# Editing a minibinder against polyhydroxyalkanoic acid synthase

The starting design is a helical, 64-residue minibinder that sits against a largely nonpolar patch on a bacterial polyhydroxyalkanoic acid synthase, possibly a single domain of the enzyme. All structures and binding outcomes here are in silico predictions, not measurements.

Target sequence: MATKSYRFEHKLDIDTALARLMPVLDSISLQYSLEKDMLAPQRVKYSRSGVDADVQVTDKEVVITVDLSWFLEKAIRSRVEDSLHKGIPPLLRS

Starting binder: NKKEEKMAKFLEPVFSELSDEKIDELAEAFLKRKGEDAYKKYLEAKKKYGVREAAILEVAKIMA

Computed backbone of the complex, before any changes:
């Protein structure tokens, strides 16, 4: 398994950040048949065999940790990174 | 089996954005690491079904 974390600063309160992020993350989760697990009020995990995405929201940043199996690391890591860097910042703008 | 079928369905979109050459490169590297039997089955499946289907089937067996 290969694990990388992606950090996105924000100036929102936690509830606002979650309210903007959660619908988009849930849509992606349904599209890729990921299982959702609310680990805490501000921490959610989406997973399936070979993929683990842990999303944690603090008062200053969103931390998304993506763990991929060896094969998926080689096949989709760049696509994941591009999607996160293009998709997360717009959701976090004041 | 159901786990393999679910993994194969997931792999379809994973492979859809990759060229046949890239799929073959990844599948060969992955299956060679698993052993000669897995690699041999991939080569046989490639002859029957082509690189895309062969990679989906044989990689799914391992990842499921």
């Amino acid at each position: 398994m290969a694990t990388k974390s992606y950090r996105f600063e924000h100036k929102l309160d936690i509830d606002t950040a979650l309210a903007r992020l959660m619908p988009v993350l849930d849509s992606i989760s349904l599209q890729y048949s990921l299982e959702k697990d609310m680990l805490a009020p501000q921490r959610v995990k989406y997973s399936r065999s070979g993929v683990d995405a842990d999303v944690q929201v603090t008062d200053k940043e969103v931390v998304i940790t993506v763990d991929l199996s060896w094969f998926l690391e080689k096949a989709i890591r760049s696509r994941v990174e591009d999607s996160l860097h293009k998709g997360i910042p717009p959701l976090l703008r004041s | 089996n159901k786990k393999e079928e679910k993994m194969a369905k997931f792999l379809e979109p994973v492979f859809s954005e990759l060229s046949d050459e890239k799929i073959d490169e990844l599948a060969e590297a992955f299956l060679k690491r698993k052993g000669e039997d897995a690699y041999k089955k991939y080569l046989e499946a490639k002859k029957k079904y082509g690189v895309r289907e062969a990679a989906i089937l044989e990689v799914a067996k391992i990842m499921a």

The binder's Phe15, Leu26, Phe30, Val59 and Met63 surround the target's Phe71. On helix 2, Ala29, Phe30 and Arg33 lie against the target's Trp70. On helix 1, Phe10 and Val14 cover the target's Leu72, and just beyond that helix Glu17 forms a salt bridge with the target's Arg79.

Every edit is made in the binder. Each mutant is built from, and compared with, the parent sequence, meaning the best design so far.

## Helices 1 and 2 and the loop between them

The first mutant is Phe10→Tyr + Ala29→Leu. In the parent sequence, Phe10 rests on the target's Arg48 and Leu72, and Ala29 on its Trp70. When it comes to this pair, predicted binding gets much worse. The model finds no convincing placement for the binder, so there are no new contacts to read. Burying a hydroxyl at position 10 could be costly, or leucine could sit poorly at 29, but this mutant cannot separate the two.

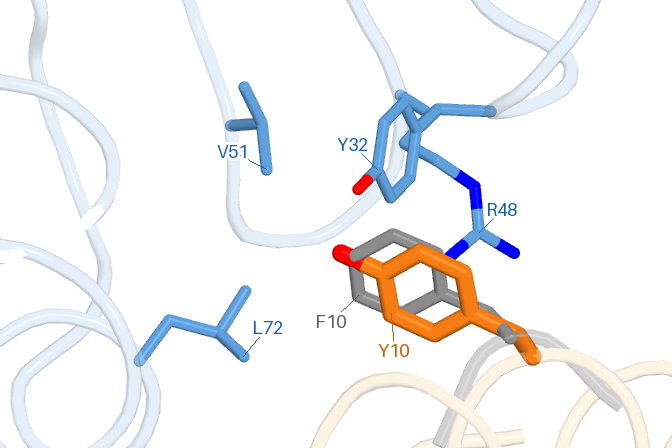
Phe10→Tyr near the target's Tyr32, Arg48, Val51 and Leu72, with the old side chain in gray, the new one in orange and target residues in blue. These views use one predicted model apiece and draw its polar contacts as dashes; the description keeps to bonds found in a majority of the models.

Leu18→His changes a loop residue that only grazes the target's Ala75. With this edit, modelled binding comes out weaker than for the parent sequence. His18 makes a hydrogen bond to the backbone of Ala75, which does not explain the loss. A new hydrogen bond need not be a gain, since both partners must give up water to form it.

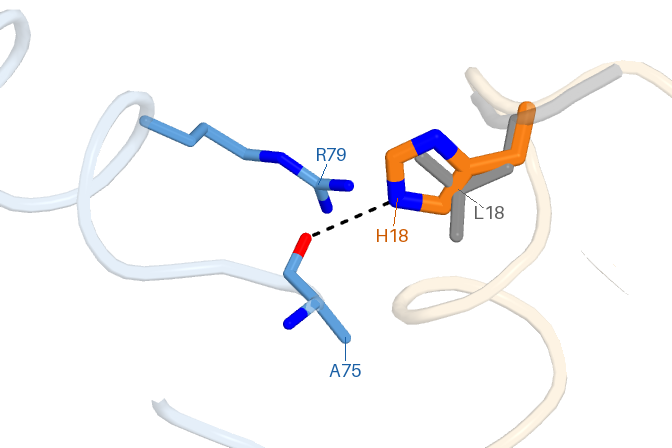
Leu18→His beside the target's Ala75 and Arg79.

Phe15→Leu alters one of the helix 1 contacts with the target's Phe71. The prediction reads as a probable gain in affinity, and this mutant becomes the parent sequence. Leu15 lies against the same ring, so the contacts alone do not account for the gain. Perhaps a smaller, more flexible side chain fits more easily among the others gathered around Phe71.

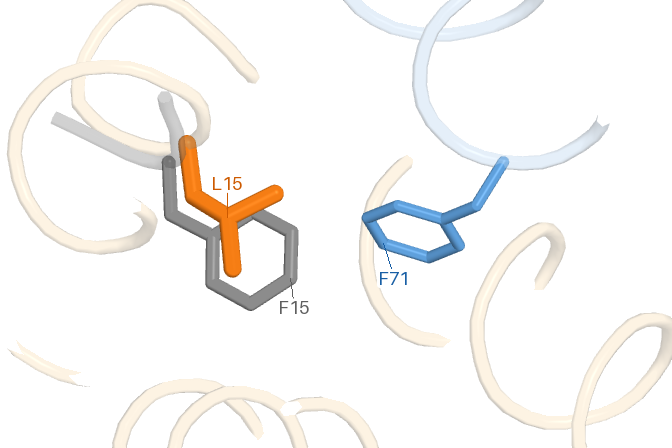
Phe15→Leu beside the target's Phe71.

Leu11→Gln replaces a residue in light contact with the target's Phe71 and Leu72. Carrying it, the binder is predicted to bind far worse than the parent sequence, and its position on the target becomes uncertain. Leucine may help support the binder's core as well as the interface, and a polar amide would suit neither nonpolar setting.

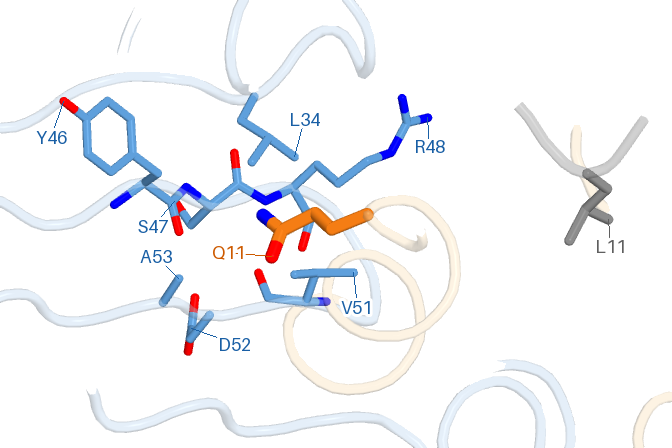
Leu11→Gln, with the mutant laid onto the earlier design's pose, near the target's Leu34, Tyr46, Ser47, Arg48, Val51, Asp52 and Ala53.

Next comes Asn1→Ser + Pro13→Val. Asn1 has no lasting contact with the target, while the backbone of Pro13 forms a hydrogen bond with the target's Arg79. The computed verdict is affinity-enhancing, and both edits join Leu15 in the parent sequence. Ser1 stays clear of the target, and Val13 trades the hydrogen bond for packing against the target's Tyr32. That contact, along with the removal of a proline from helix 1, is a plausible cause, although neither edit is tested alone.

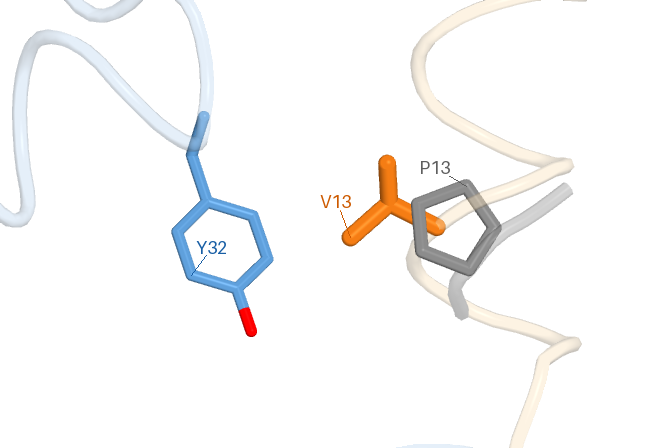
Pro13→Val beside the target's Tyr32.

Glu4→Val + Leu18→His pairs a position that makes no stable target contact with the loop leucine, which now sits against the target's Ala75. In this model, the pair appears to leave the binder no better or worse at binding, and neither edit is kept. Val4 finds no partner, and His18 again bonds to the backbone of Ala75. The polar contact may roughly offset the lost packing.

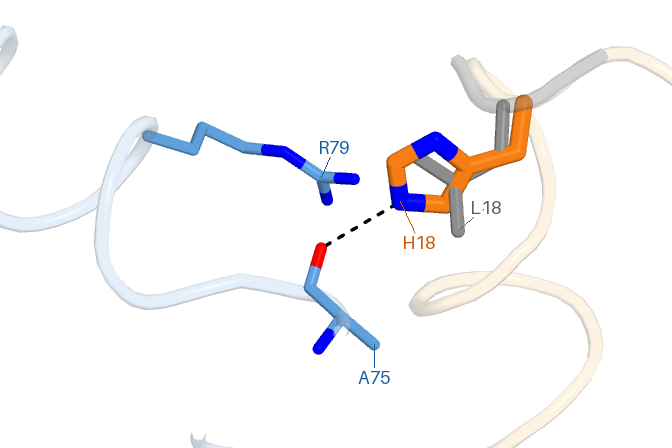
Leu18→His beside the target's Ala75 and Arg79, in the mutant that also carries Glu4→Val.

Glu28→Asp shortens an acidic side chain on helix 2 that does not engage the target. Here, predicted binding stays where it was. Asp28 keeps the charge and also makes no steady contact, so the interface probably sees little change.

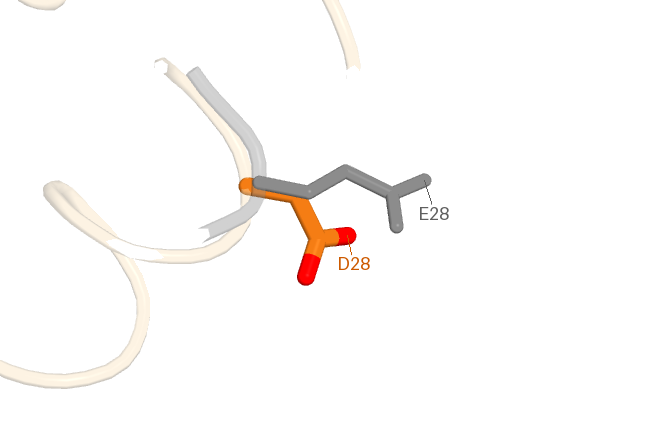
Glu28→Asp, with no target residue close enough to draw.

Lys2→Arg sits at the beginning of helix 1, where the lysine has no regular partner on the target. With it, computed binding comes out about equal to that of the parent sequence. Arginine finds no partner either, and likely just preserves a surface charge.

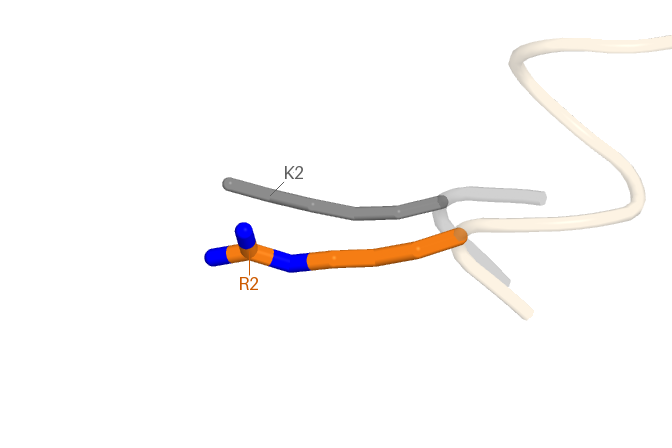
Lys2→Arg, with no target residue near enough to show.

Leu18→His now appears alone in the current parent sequence, again replacing the leucine that lies on the target's Ala75. The prediction suggests no real difference, and leucine stays. The hydrogen bond to the Ala75 backbone returns. Histidine is thus unfavorable in the starting design and tolerated in this one, a reminder that an edit's effect can depend on the surrounding sequence.

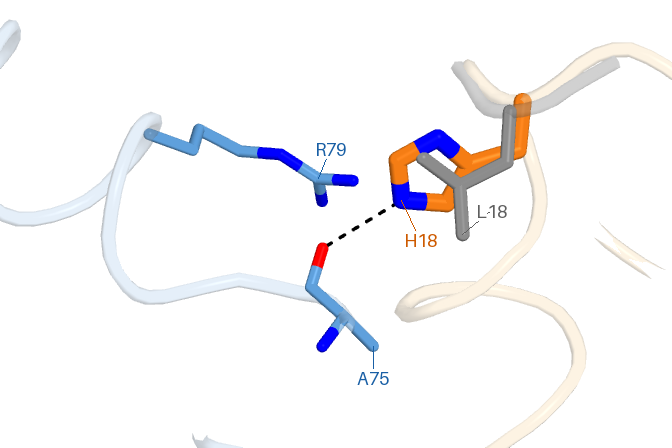
Leu18→His as a single edit, beside the target's Ala75 and Arg79.

## The aromatic patch and its edges

Ala29→Trp puts a large ring where a methyl group meets the target's Trp70. Carrying it, the binder is expected to bind like the parent sequence, so the edit is not adopted. Trp29 reaches both Trp70 and Lys74 on the target. Elsewhere, however, Val14 loses the target's Leu72, Leu18 loses its Ala75 and Phe30 loses its Trp70. The bulk seems to shift the binder, gaining contact in one place at the expense of others.

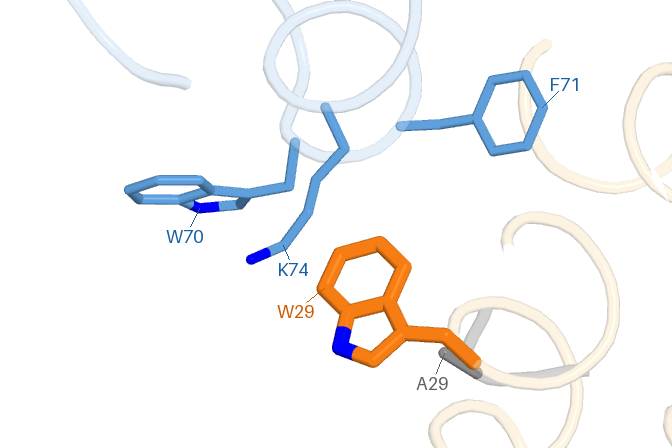
Ala29→Trp near the target's Trp70, Phe71 and Lys74.

Phe10→Gln removes a ring that now touches the target's Tyr32, Arg48 and Leu72. The prediction marks this edit as strongly affinity-reducing, and no reliable bound arrangement emerges. Phenylalanine probably fills a nonpolar hollow that a smaller, polar side chain cannot. The result of the earlier mutant containing Tyr10 is consistent with a dislike of polar groups here, though that mutant also carried Leu29.

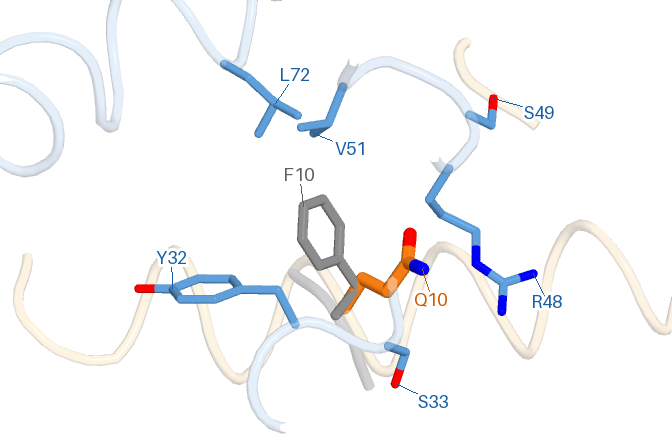
Phe10→Gln among the target's Tyr32, Ser33, Arg48, Ser49, Val51 and Leu72.

Lys2→Arg + Lys34→Glu changes two binder lysines, neither in sustained contact with the target. In the model, these edits seem to leave binding unchanged. The new side chains also stay out of the interface, which is probably why even a charge reversal is tolerated.

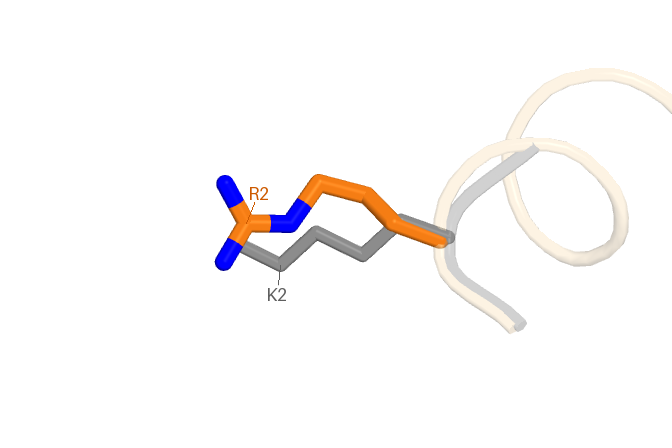
Lys2→Arg in the mutant that also carries Lys34→Glu, with no target residue close enough to draw.

Lys6→Arg changes a helix 1 residue that just brushes the target's Arg48. As for this edit, predicted binding holds level, and lysine stays. Arg6 makes the same faint contact with the same charge, so the target likely has little reason to prefer either.

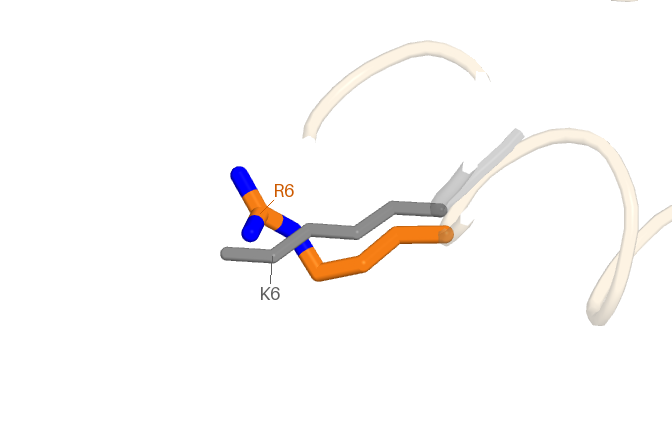
Lys6→Arg near the target's Arg48.

Phe30→Pro replaces a helix 2 ring that spans the target's Trp70 and Phe71. With this edit, modelled binding comes out far weaker than for the parent sequence. Pro30 still touches Trp70 but no longer reaches Phe71, and the binder's Leu18 comes away from the target's Ala75. Proline offers much less surface and lacks the backbone NH used in helical hydrogen bonding, so lost packing and a distorted helix may both contribute.

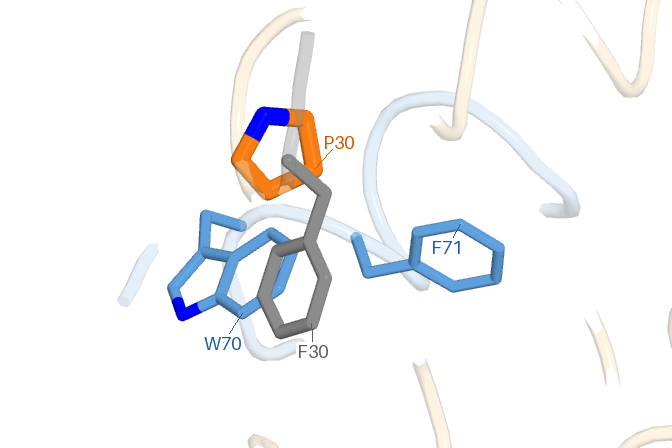
Phe30→Pro beside the target's Trp70 and Phe71.

Met63→Val is on helix 4, where methionine lies against the target's Phe71 and Leu72 and makes a backbone hydrogen bond to its Ser49. The computed result points to a probable loss in affinity. Val63 keeps the hydrogen bond but loses both nonpolar contacts, presumably because its short, branched side chain lacks methionine's reach.

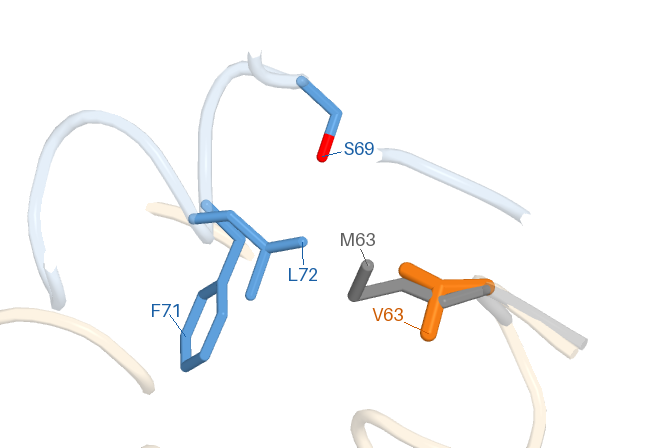
Met63→Val near the target's Ser69, Phe71 and Leu72.

Ala29→Tyr again changes the small residue facing the target's Trp70. Carrying it, the binder is predicted to bind worse than the parent sequence. Tyr29 touches only Trp70, and the contacts do not explain the drop. Size alone cannot be the reason, since tryptophan is tolerated. Tyrosine may bring the cost of extra bulk without tryptophan's compensating contact with the target's Lys74.

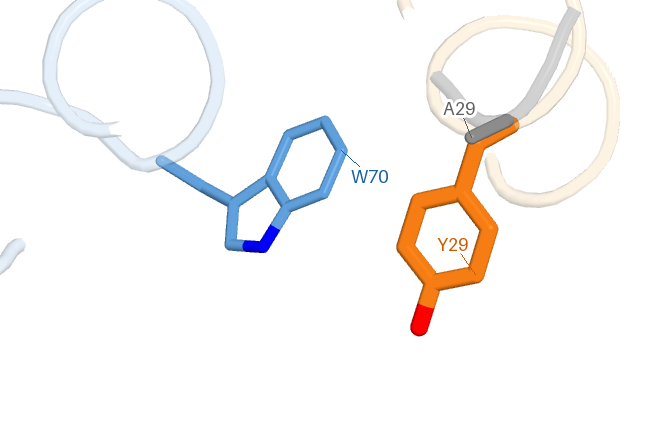
Ala29→Tyr beside the target's Trp70.

## The final design and the target's preferences

The best design overall carries Asn1→Ser + Pro13→Val + Phe15→Leu. It is predicted to bind far better than the starting design, and its interface is modelled with confidence.

Final binder: SKKEEKMAKFLEVVLSELSDEKIDELAEAFLKRKGEDAYKKYLEAKKKYGVREAAILEVAKIMA

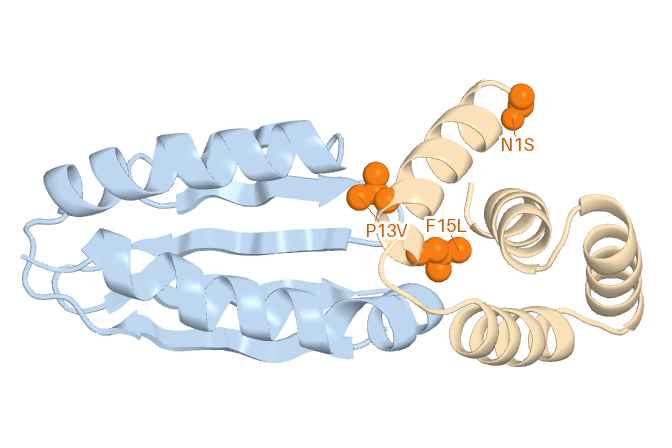
The whole final complex, with the target in pale blue, the binder in pale orange and the side chains that differ from the start as orange spheres.

The predictions favor a close-fitting nonpolar surface around the target's Trp70, Phe71 and Leu72. In the binder, that means phenylalanine at 10 and 30, leucine at 11, leucine in preference to phenylalanine at 15, and the long side chain of methionine at 63. Valine at 13, adopted together with serine at 1, adds contact with the target's Tyr32. The binder's Val14, Leu26, Arg33 and Val59, and the salt bridge from its Glu17 to the target's Arg79, complete the modelled interface, though no edit tests them.

The predictions argue against glutamine at binder positions 10 and 11, proline at 30 and a shortened side chain at 63. Alanine is enough at 29, where larger residues bring no advantage, and histidine's hydrogen bond at 18 never improves on leucine. The edits tried at 2, 4, 6, 28 and 34 make little predicted difference. In these models, the target responds mainly to how well nonpolar side chains fit around its aromatic patch.